# Side-chain changes in a minibinder against the acetylase RimI

The target was the ribosomal protein S18 acetylase RimI from Paenibacillus.

Target sequence: MTLNIRPTHPNDVLPLNALMHEYVVGFYNNPWPGDQAIELLIKNLLDQQIGVQFVAEQEGELIGFATLYFTYSTMKANRVAIMNDLFVTEACREGEAEAKLFEHCQQYTREHGCAYMSWITAATNERAQQLFERLGAARGTWVNYSIT

Starting minibinder sequence: SALSAEEFGEQALEQLRSYKRRFSSGTLSAKEAAALRSRRRHLFEQLARAPTEEFPPEIRAELARLVEEFRRTSDSPAERRAASRAVRNLRRQ

Structure prediction before any mutation:
Amino acid sequence: MTLNIRPTHPNDVLPLNALMHEYVVGFYNNPWPGDQAIELLIKNLLDQQIGVQFVAEQEGELIGFATLYFTYSTMKANRVAIMNDLFVTEACREGEAEAKLFEHCQQYTREHGCAYMSWITAATNERAQQLFERLGAARGTWVNYSIT
Amino acid sequence: SALSAEEFGEQALEQLRSYKRRFSSGTLSAKEAAALRSRRRHLFEQLARAPTEEFPPEIRAELARLVEEFRRTSDSPAERRAASRAVRNLRRQ
């Protein structure tokens, strides 16, 4: 089966919304923000200004996606990419799509002049941690905080 | 929806046709089928809330036909209810 990794296109909005629903609700068991909000987010990323989304497509069906958001590093005085999402549907998770999406994000980050790509994953998610280390990622030493 | 009625209707129709082809192929694993049913149910819920009176008439009619076809063959009470609401909305005058 041929796996295609590519940026999103306007015709992806509805099928990507469905895949993001699997991610937010199915995988993370989080409340759904709403179809309009998610579709607007997808549309806002189409022009690749505040971020970019990539999809993994197989036999005309979206089976995974990744989201990069752009920000800045003061220490590097340059843009950085945050890999906010990396997801492959459960049925395809044992294939190559997750690694291919990650590698595509990494390549995009390098080619577009970002200083680095960074992301977080749950401390208990050993599968993801092992994958990232195998792909050459360095584990960070910073503690992540948030406040509402 | 962030899509126009025409965009939404066209993308919804394309998705339902793809689901029909995939279920008819006889090649879906149990996990693949479950994922596609979940996506299909979510789409029915969207169609149940959409401004379907603004869809192109051909798209609206074909969506109603396909959703009803899926409703008749669904093993899921929740999916059948979502499909029923979607058909009602698609056929509303």

All structures and effects described here were computed, not measured, with each outcome drawn from a comparison of predicted interfaces.

## 1. L3Y and K31E

Binder L3, in the N-terminal loop, rested against target V13. Binder K31, in helix 2, lay against target E90 and A91 and formed a salt bridge with E90. Changing both was predicted to be very harmful.

The variant could not be placed reliably on the target. Tyrosine may have been too bulky beside V13, and E31 would have put a negative charge near E90, but neither change was tested alone.

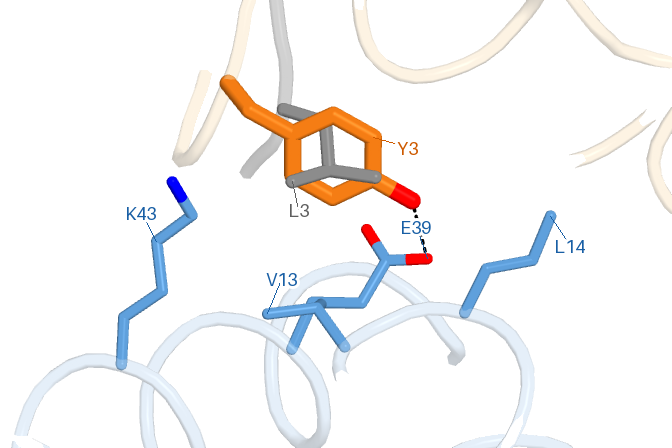
L3Y is shown with target V13, L14, E39 and K43, with the old side chain in gray, the new one in orange and target residues in blue. Each close-up shows one of several predicted models, with close polar atoms joined by dashes; a bond that most other predictions lack is treated as absent in the text.

## 2. L3R and H42W

Here binder L3 became arginine, while H42 in helix 2, which touched target H21 and hydrogen-bonded to target D35, became tryptophan. This variant ranked far lower than the parent sequence.

No dependable bound structure emerged. Arginine is a poor partner for the nonpolar V13, and the larger tryptophan might not have preserved the bond to D35. Either could have been responsible.

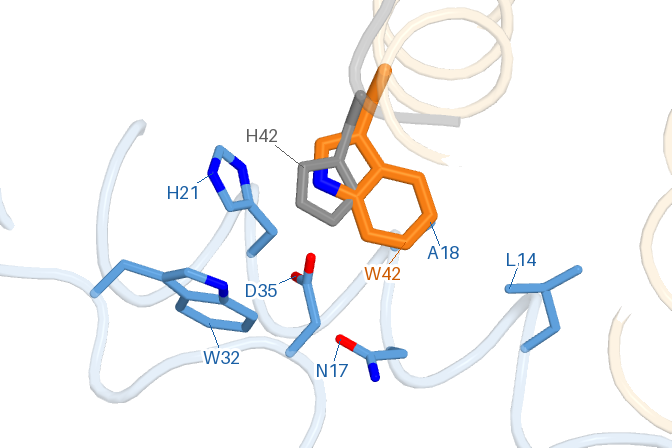
H42W is shown near target L14, N17, A18, H21, W32 and D35.

## 3. R39V and Q46Y

Both changes fell in helix 2. Binder R39 touched target A18, formed salt bridges with E22 and E61, and hydrogen-bonded to the backbone of L62. Binder Q46 lay against target D35 and hydrogen-bonded to target E39. The pair was predicted to be strongly harmful.

The binder's placement became uncertain. Valine has neither the reach nor the charge to replace arginine's polar interactions, which made R39V a plausible cause, although the tyrosine may also have contributed.

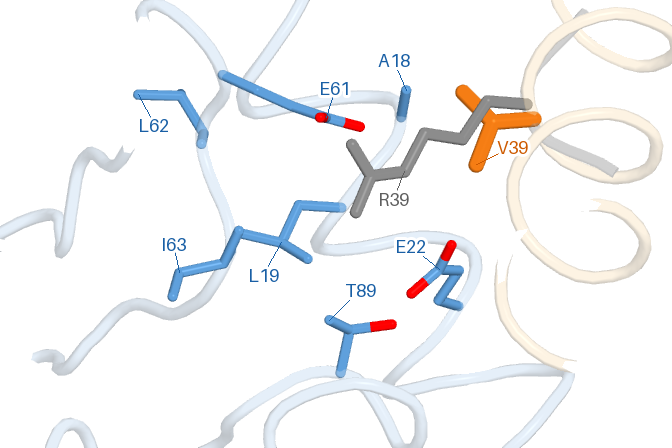
R39V, with the variant overlaid on the parent's pose, is shown among target A18, L19, E22, E61, L62, I63 and T89.

## 4. S1R and A2S

At the binder's N-terminus, S1 hydrogen-bonded to target E39. A2 nestled against target E39 and L40 and made backbone hydrogen bonds to E39 and K43. With arginine and serine in their places, the design ranked lower.

Both new residues made backbone hydrogen bonds to target K43, but their predecessors' contacts with E39 and L40 were gone. The arginine formed no salt bridge with E39. The terminus seemed to have lost its close fit, though it was unclear which change caused this.

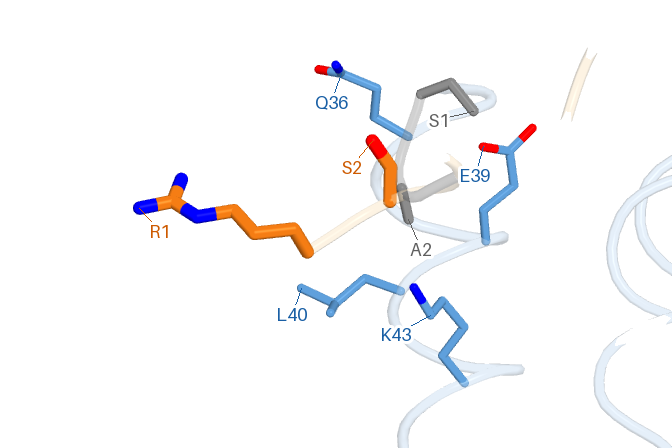
S1R and A2S are shown beside target Q36, E39, L40 and K43.

## 5. R39K

Binder R39, which linked target E22, E61 and the L62 backbone, became lysine, keeping its positive charge. The prediction was that this was harmful.

K39 still touched target A18 and paired with E22, but it no longer engaged E61 or L62. Binder A2 also lost contact with target L40. Charge alone was apparently insufficient: arginine's broad guanidinium group can serve several acceptors at once, which lysine's compact amino group does less readily.

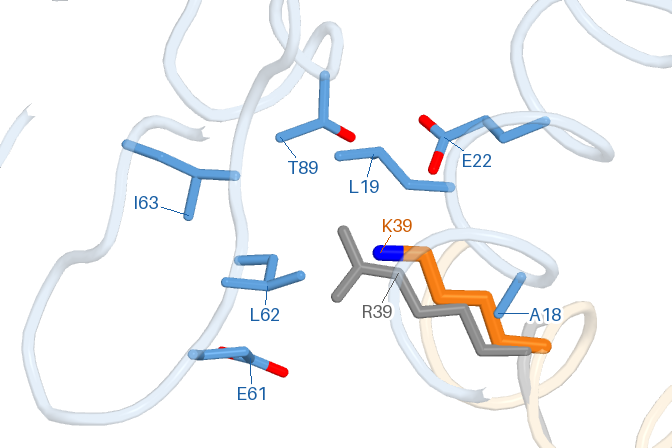
R39K is shown with target A18, L19, E22, E61, L62, I63 and T89.

## 6. Q11F

Binder Q11, in helix 1, lay against target N11 and L14 and hydrogen-bonded to the backbone of P10 and L14. Phenylalanine here ranked far lower than the parent sequence.

The prediction gave no trustworthy arrangement of the complex. Because this was a single change, the loss could be assigned to position 11. A phenyl ring cannot replace an amide's hydrogen bonds, and it may also have crowded the target backbone.

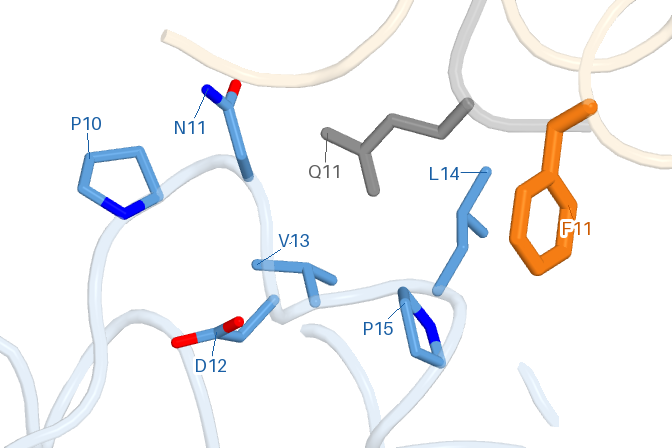
Q11F is shown against target P10, N11, D12, V13, L14 and P15.

## 7. L3A and E32Q

This variant shortened binder L3, the partner of target V13, and removed the charge of binder E32, which touched target A91 from helix 2. Together the changes were predicted to be very harmful.

Again the binder found no well-defined position. E32Q preserved side-chain size, so lost nonpolar contact at position 3 was the more tempting explanation. Tyrosine, arginine and alanine there had all accompanied large losses, but always alongside another change, so the need for leucine remained an inference.

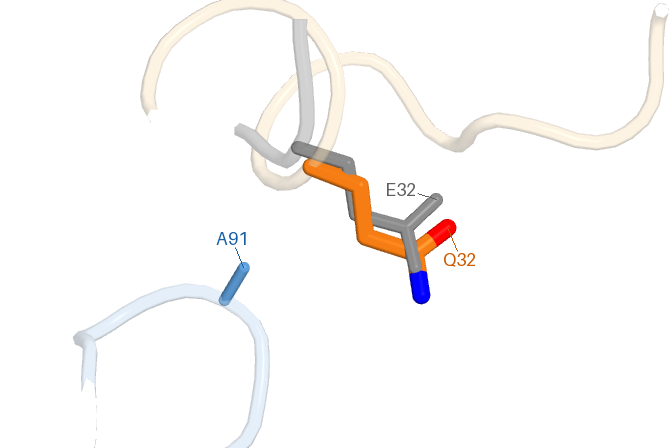
E32Q is shown next to target A91.

## 8. K31V

Binder K31, which touched target E90 and A91 and paired with the charge of E90, became valine. The change was predicted to be harmless, with no clear gain, and the parent sequence was retained.

V31 kept contact with both target residues without forming a salt bridge. That suggested the charge pair was dispensable as long as the side chain still fitted against this target loop.

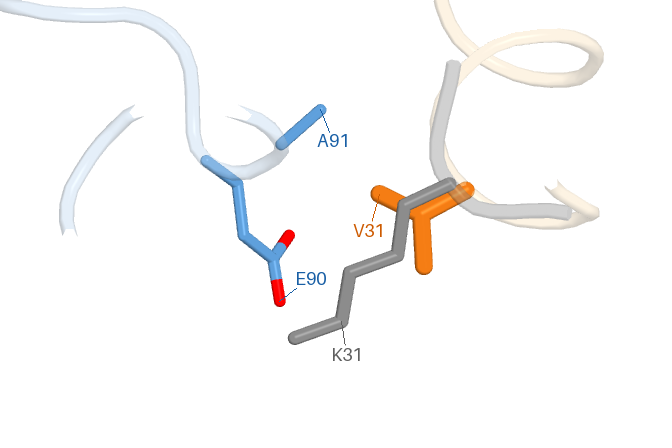
K31V is shown with target E90 and A91.

## 9. K31F

The same binder lysine, beside target E90 and A91, was next replaced with phenylalanine. This variant ranked lower.

F31 touched only A91, and binder R39 lost its salt bridge with target E61. Since valine had been tolerated, the missing charge was an unlikely explanation. The rigid ring more probably fitted poorly and disturbed the seating of helix 2.

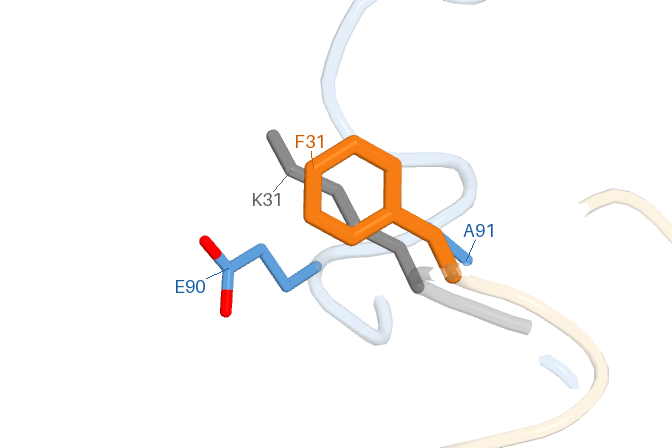
K31F is shown with target E90 and A91.

## 10. L43A

Binder L43, in helix 2, only grazed target L14. Trimming it to alanine was predicted to be harmful.

A43 made no persistent contact with the target. So small a loss of contact did not readily explain the result. Leucine may have helped enclose L14 or supported the binder's own helices.

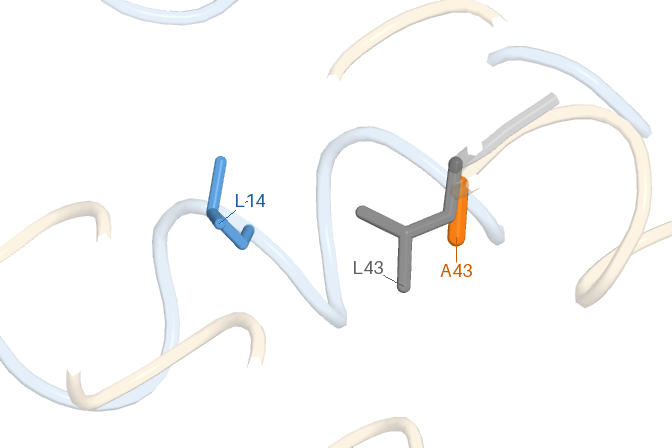
L43A is shown near target L14.

## 11. A5P and Q46M

Binder A5, at the start of helix 1, had no lasting target contact, whereas binder Q46 touched target D35 and hydrogen-bonded to target E39. The double variant ranked higher and became the parent sequence.

M46 gave up the hydrogen bond, stayed against D35 and reached target L14, a suitable partner for a flexible nonpolar chain. P5 remained away from the target, but proline is often well accommodated in a helix's first turn and may have steadied it. The gain could not be divided between the changes.

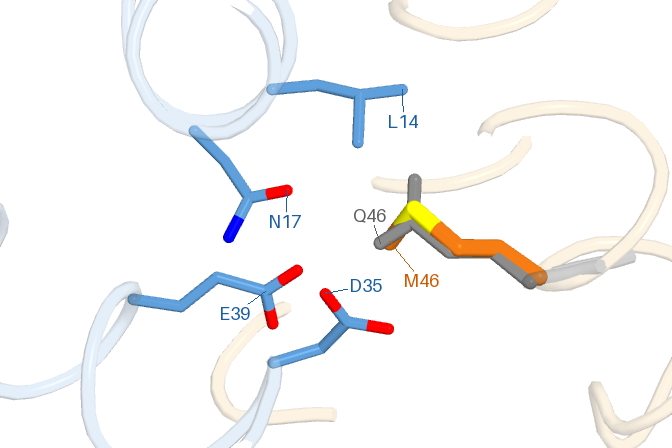
Q46M is shown among target L14, N17, D35 and E39.

## 12. L36H and S38R

In helix 2, binder L36 lay against target E61, and binder S38 made no regular target contact. Replacing them with histidine and arginine was predicted to be helpful, and both changes were carried forward.

H36 kept the contact with E61 and added a hydrogen bond, while R38 just brushed target E22. Elsewhere, binder Q15 gained contact with target L14, and binder K31 regained its contact and salt bridge with target E90, although binder R39 lost its bond to the target L62 backbone. A hydrogen-bond donor and an extra positive charge plausibly suited this acidic surface, but neither was isolated.

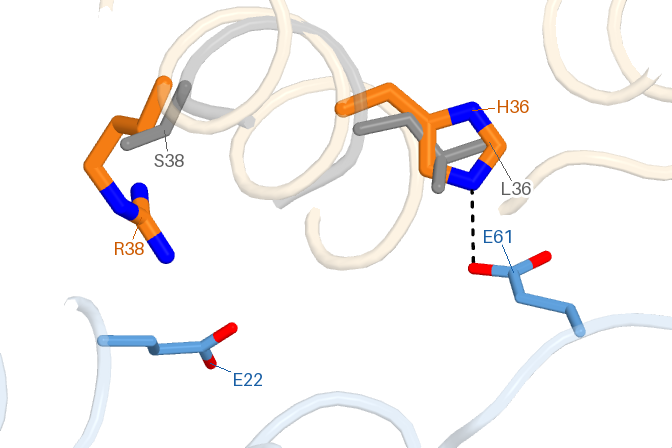
L36H and S38R are shown with target E22 and E61.

## 13. A2Y

Binder A2, which sat against target E39 and L40 and made backbone hydrogen bonds to E39 and K43, became tyrosine. The result ranked far lower than the parent sequence.

Y2 touched target Q36 and L40, but its backbone bonds were lost. A new hydrogen bond from binder H42 to target N17 did not compensate. The large ring probably kept the terminal backbone from approaching the target helix closely.

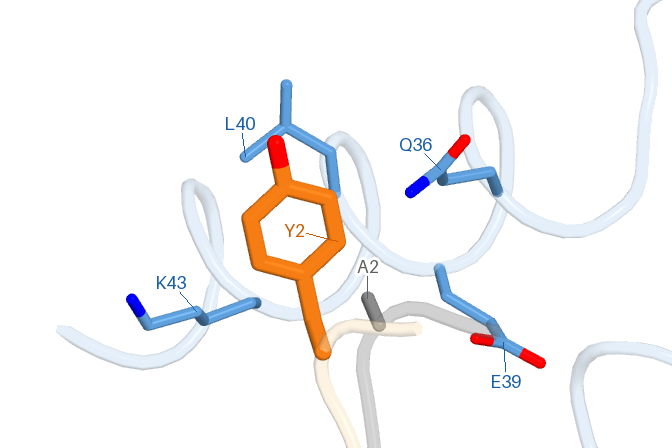
A2Y is shown beside target Q36, E39, L40 and K43.

## 14. A35M

Binder A35, in helix 2, made only glancing contact with target E22 and T89. Methionine was predicted to be helpful here and entered the parent sequence.

M35 settled against T89. Binder R39 recovered its contact with target A18 and its bond to the L62 backbone, while binder K31 lost its salt bridge with target E90. The longer chain probably filled space that alanine had left open, and the trade agreed with the earlier sign that K31's salt bridge mattered little.

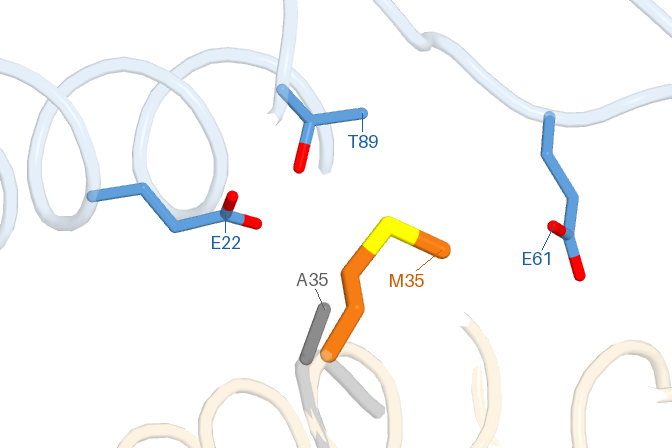
A35M is shown with target E22, E61 and T89.

## 15. Q15M

Binder Q15, in helix 1, lay against target L14 and P15. The methionine variant ranked higher, and the change was kept.

M15 touched the same residues, so new partners did not account for the gain. The likely reason was a better chemical match, with a nonpolar chain of similar length replacing a polar amide against leucine and proline.

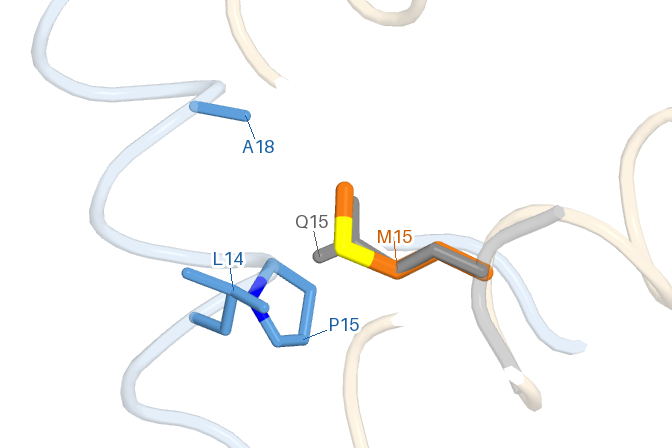
Q15M is shown against target L14, P15 and A18.

## What the predictions favored on this target

The best design was variant 15, carrying A5P, Q15M, A35M, L36H, S38R and Q46M. It ranked far higher than the starting design, and its interface was predicted with confidence.

Final sequence: SALSPEEFGEQALEMLRSYKRRFSSGTLSAKEAAMHRRRRRHLFEMLARAPTEEFPPEIRAELARLVEEFRRTSDSPAERRAASRAVRNLRRQ

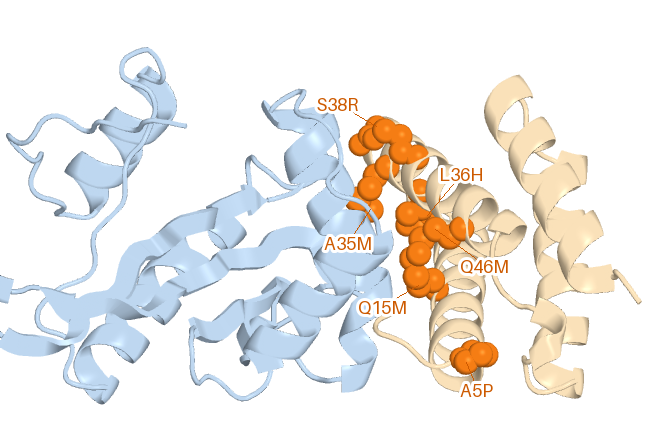
The final complex is shown with the target in pale blue, the binder in pale orange and the side chains that differ from the start as orange spheres.

The predictions favored nonpolar cover around target V13, L14 and P15, supplied by binder L3, F8, M15, L43 and M46, with methionine at binder position 35 reaching target T89. Within that first patch, binder Q11 was best left polar, able to hydrogen-bond to the target backbone.

The target's acidic residues favored hydrogen-bond donors and positive charges. In the final model, binder R39 paired with target E22 and bonded to the L62 backbone, binder S18, R22 and H36 engaged target E61, and binder H42 and R49 engaged target D35. At the N-terminus, binder S1 and the small A2 stayed close to target E39 and K43.

The predictions argued against aromatic rings at binder positions 2, 11 and 31, lysine in place of R39 and alanine in place of L43. Replacing L3 also looked risky, on less direct evidence. Position 31 accepted either lysine or valine, suggesting that fit mattered more there than a salt bridge.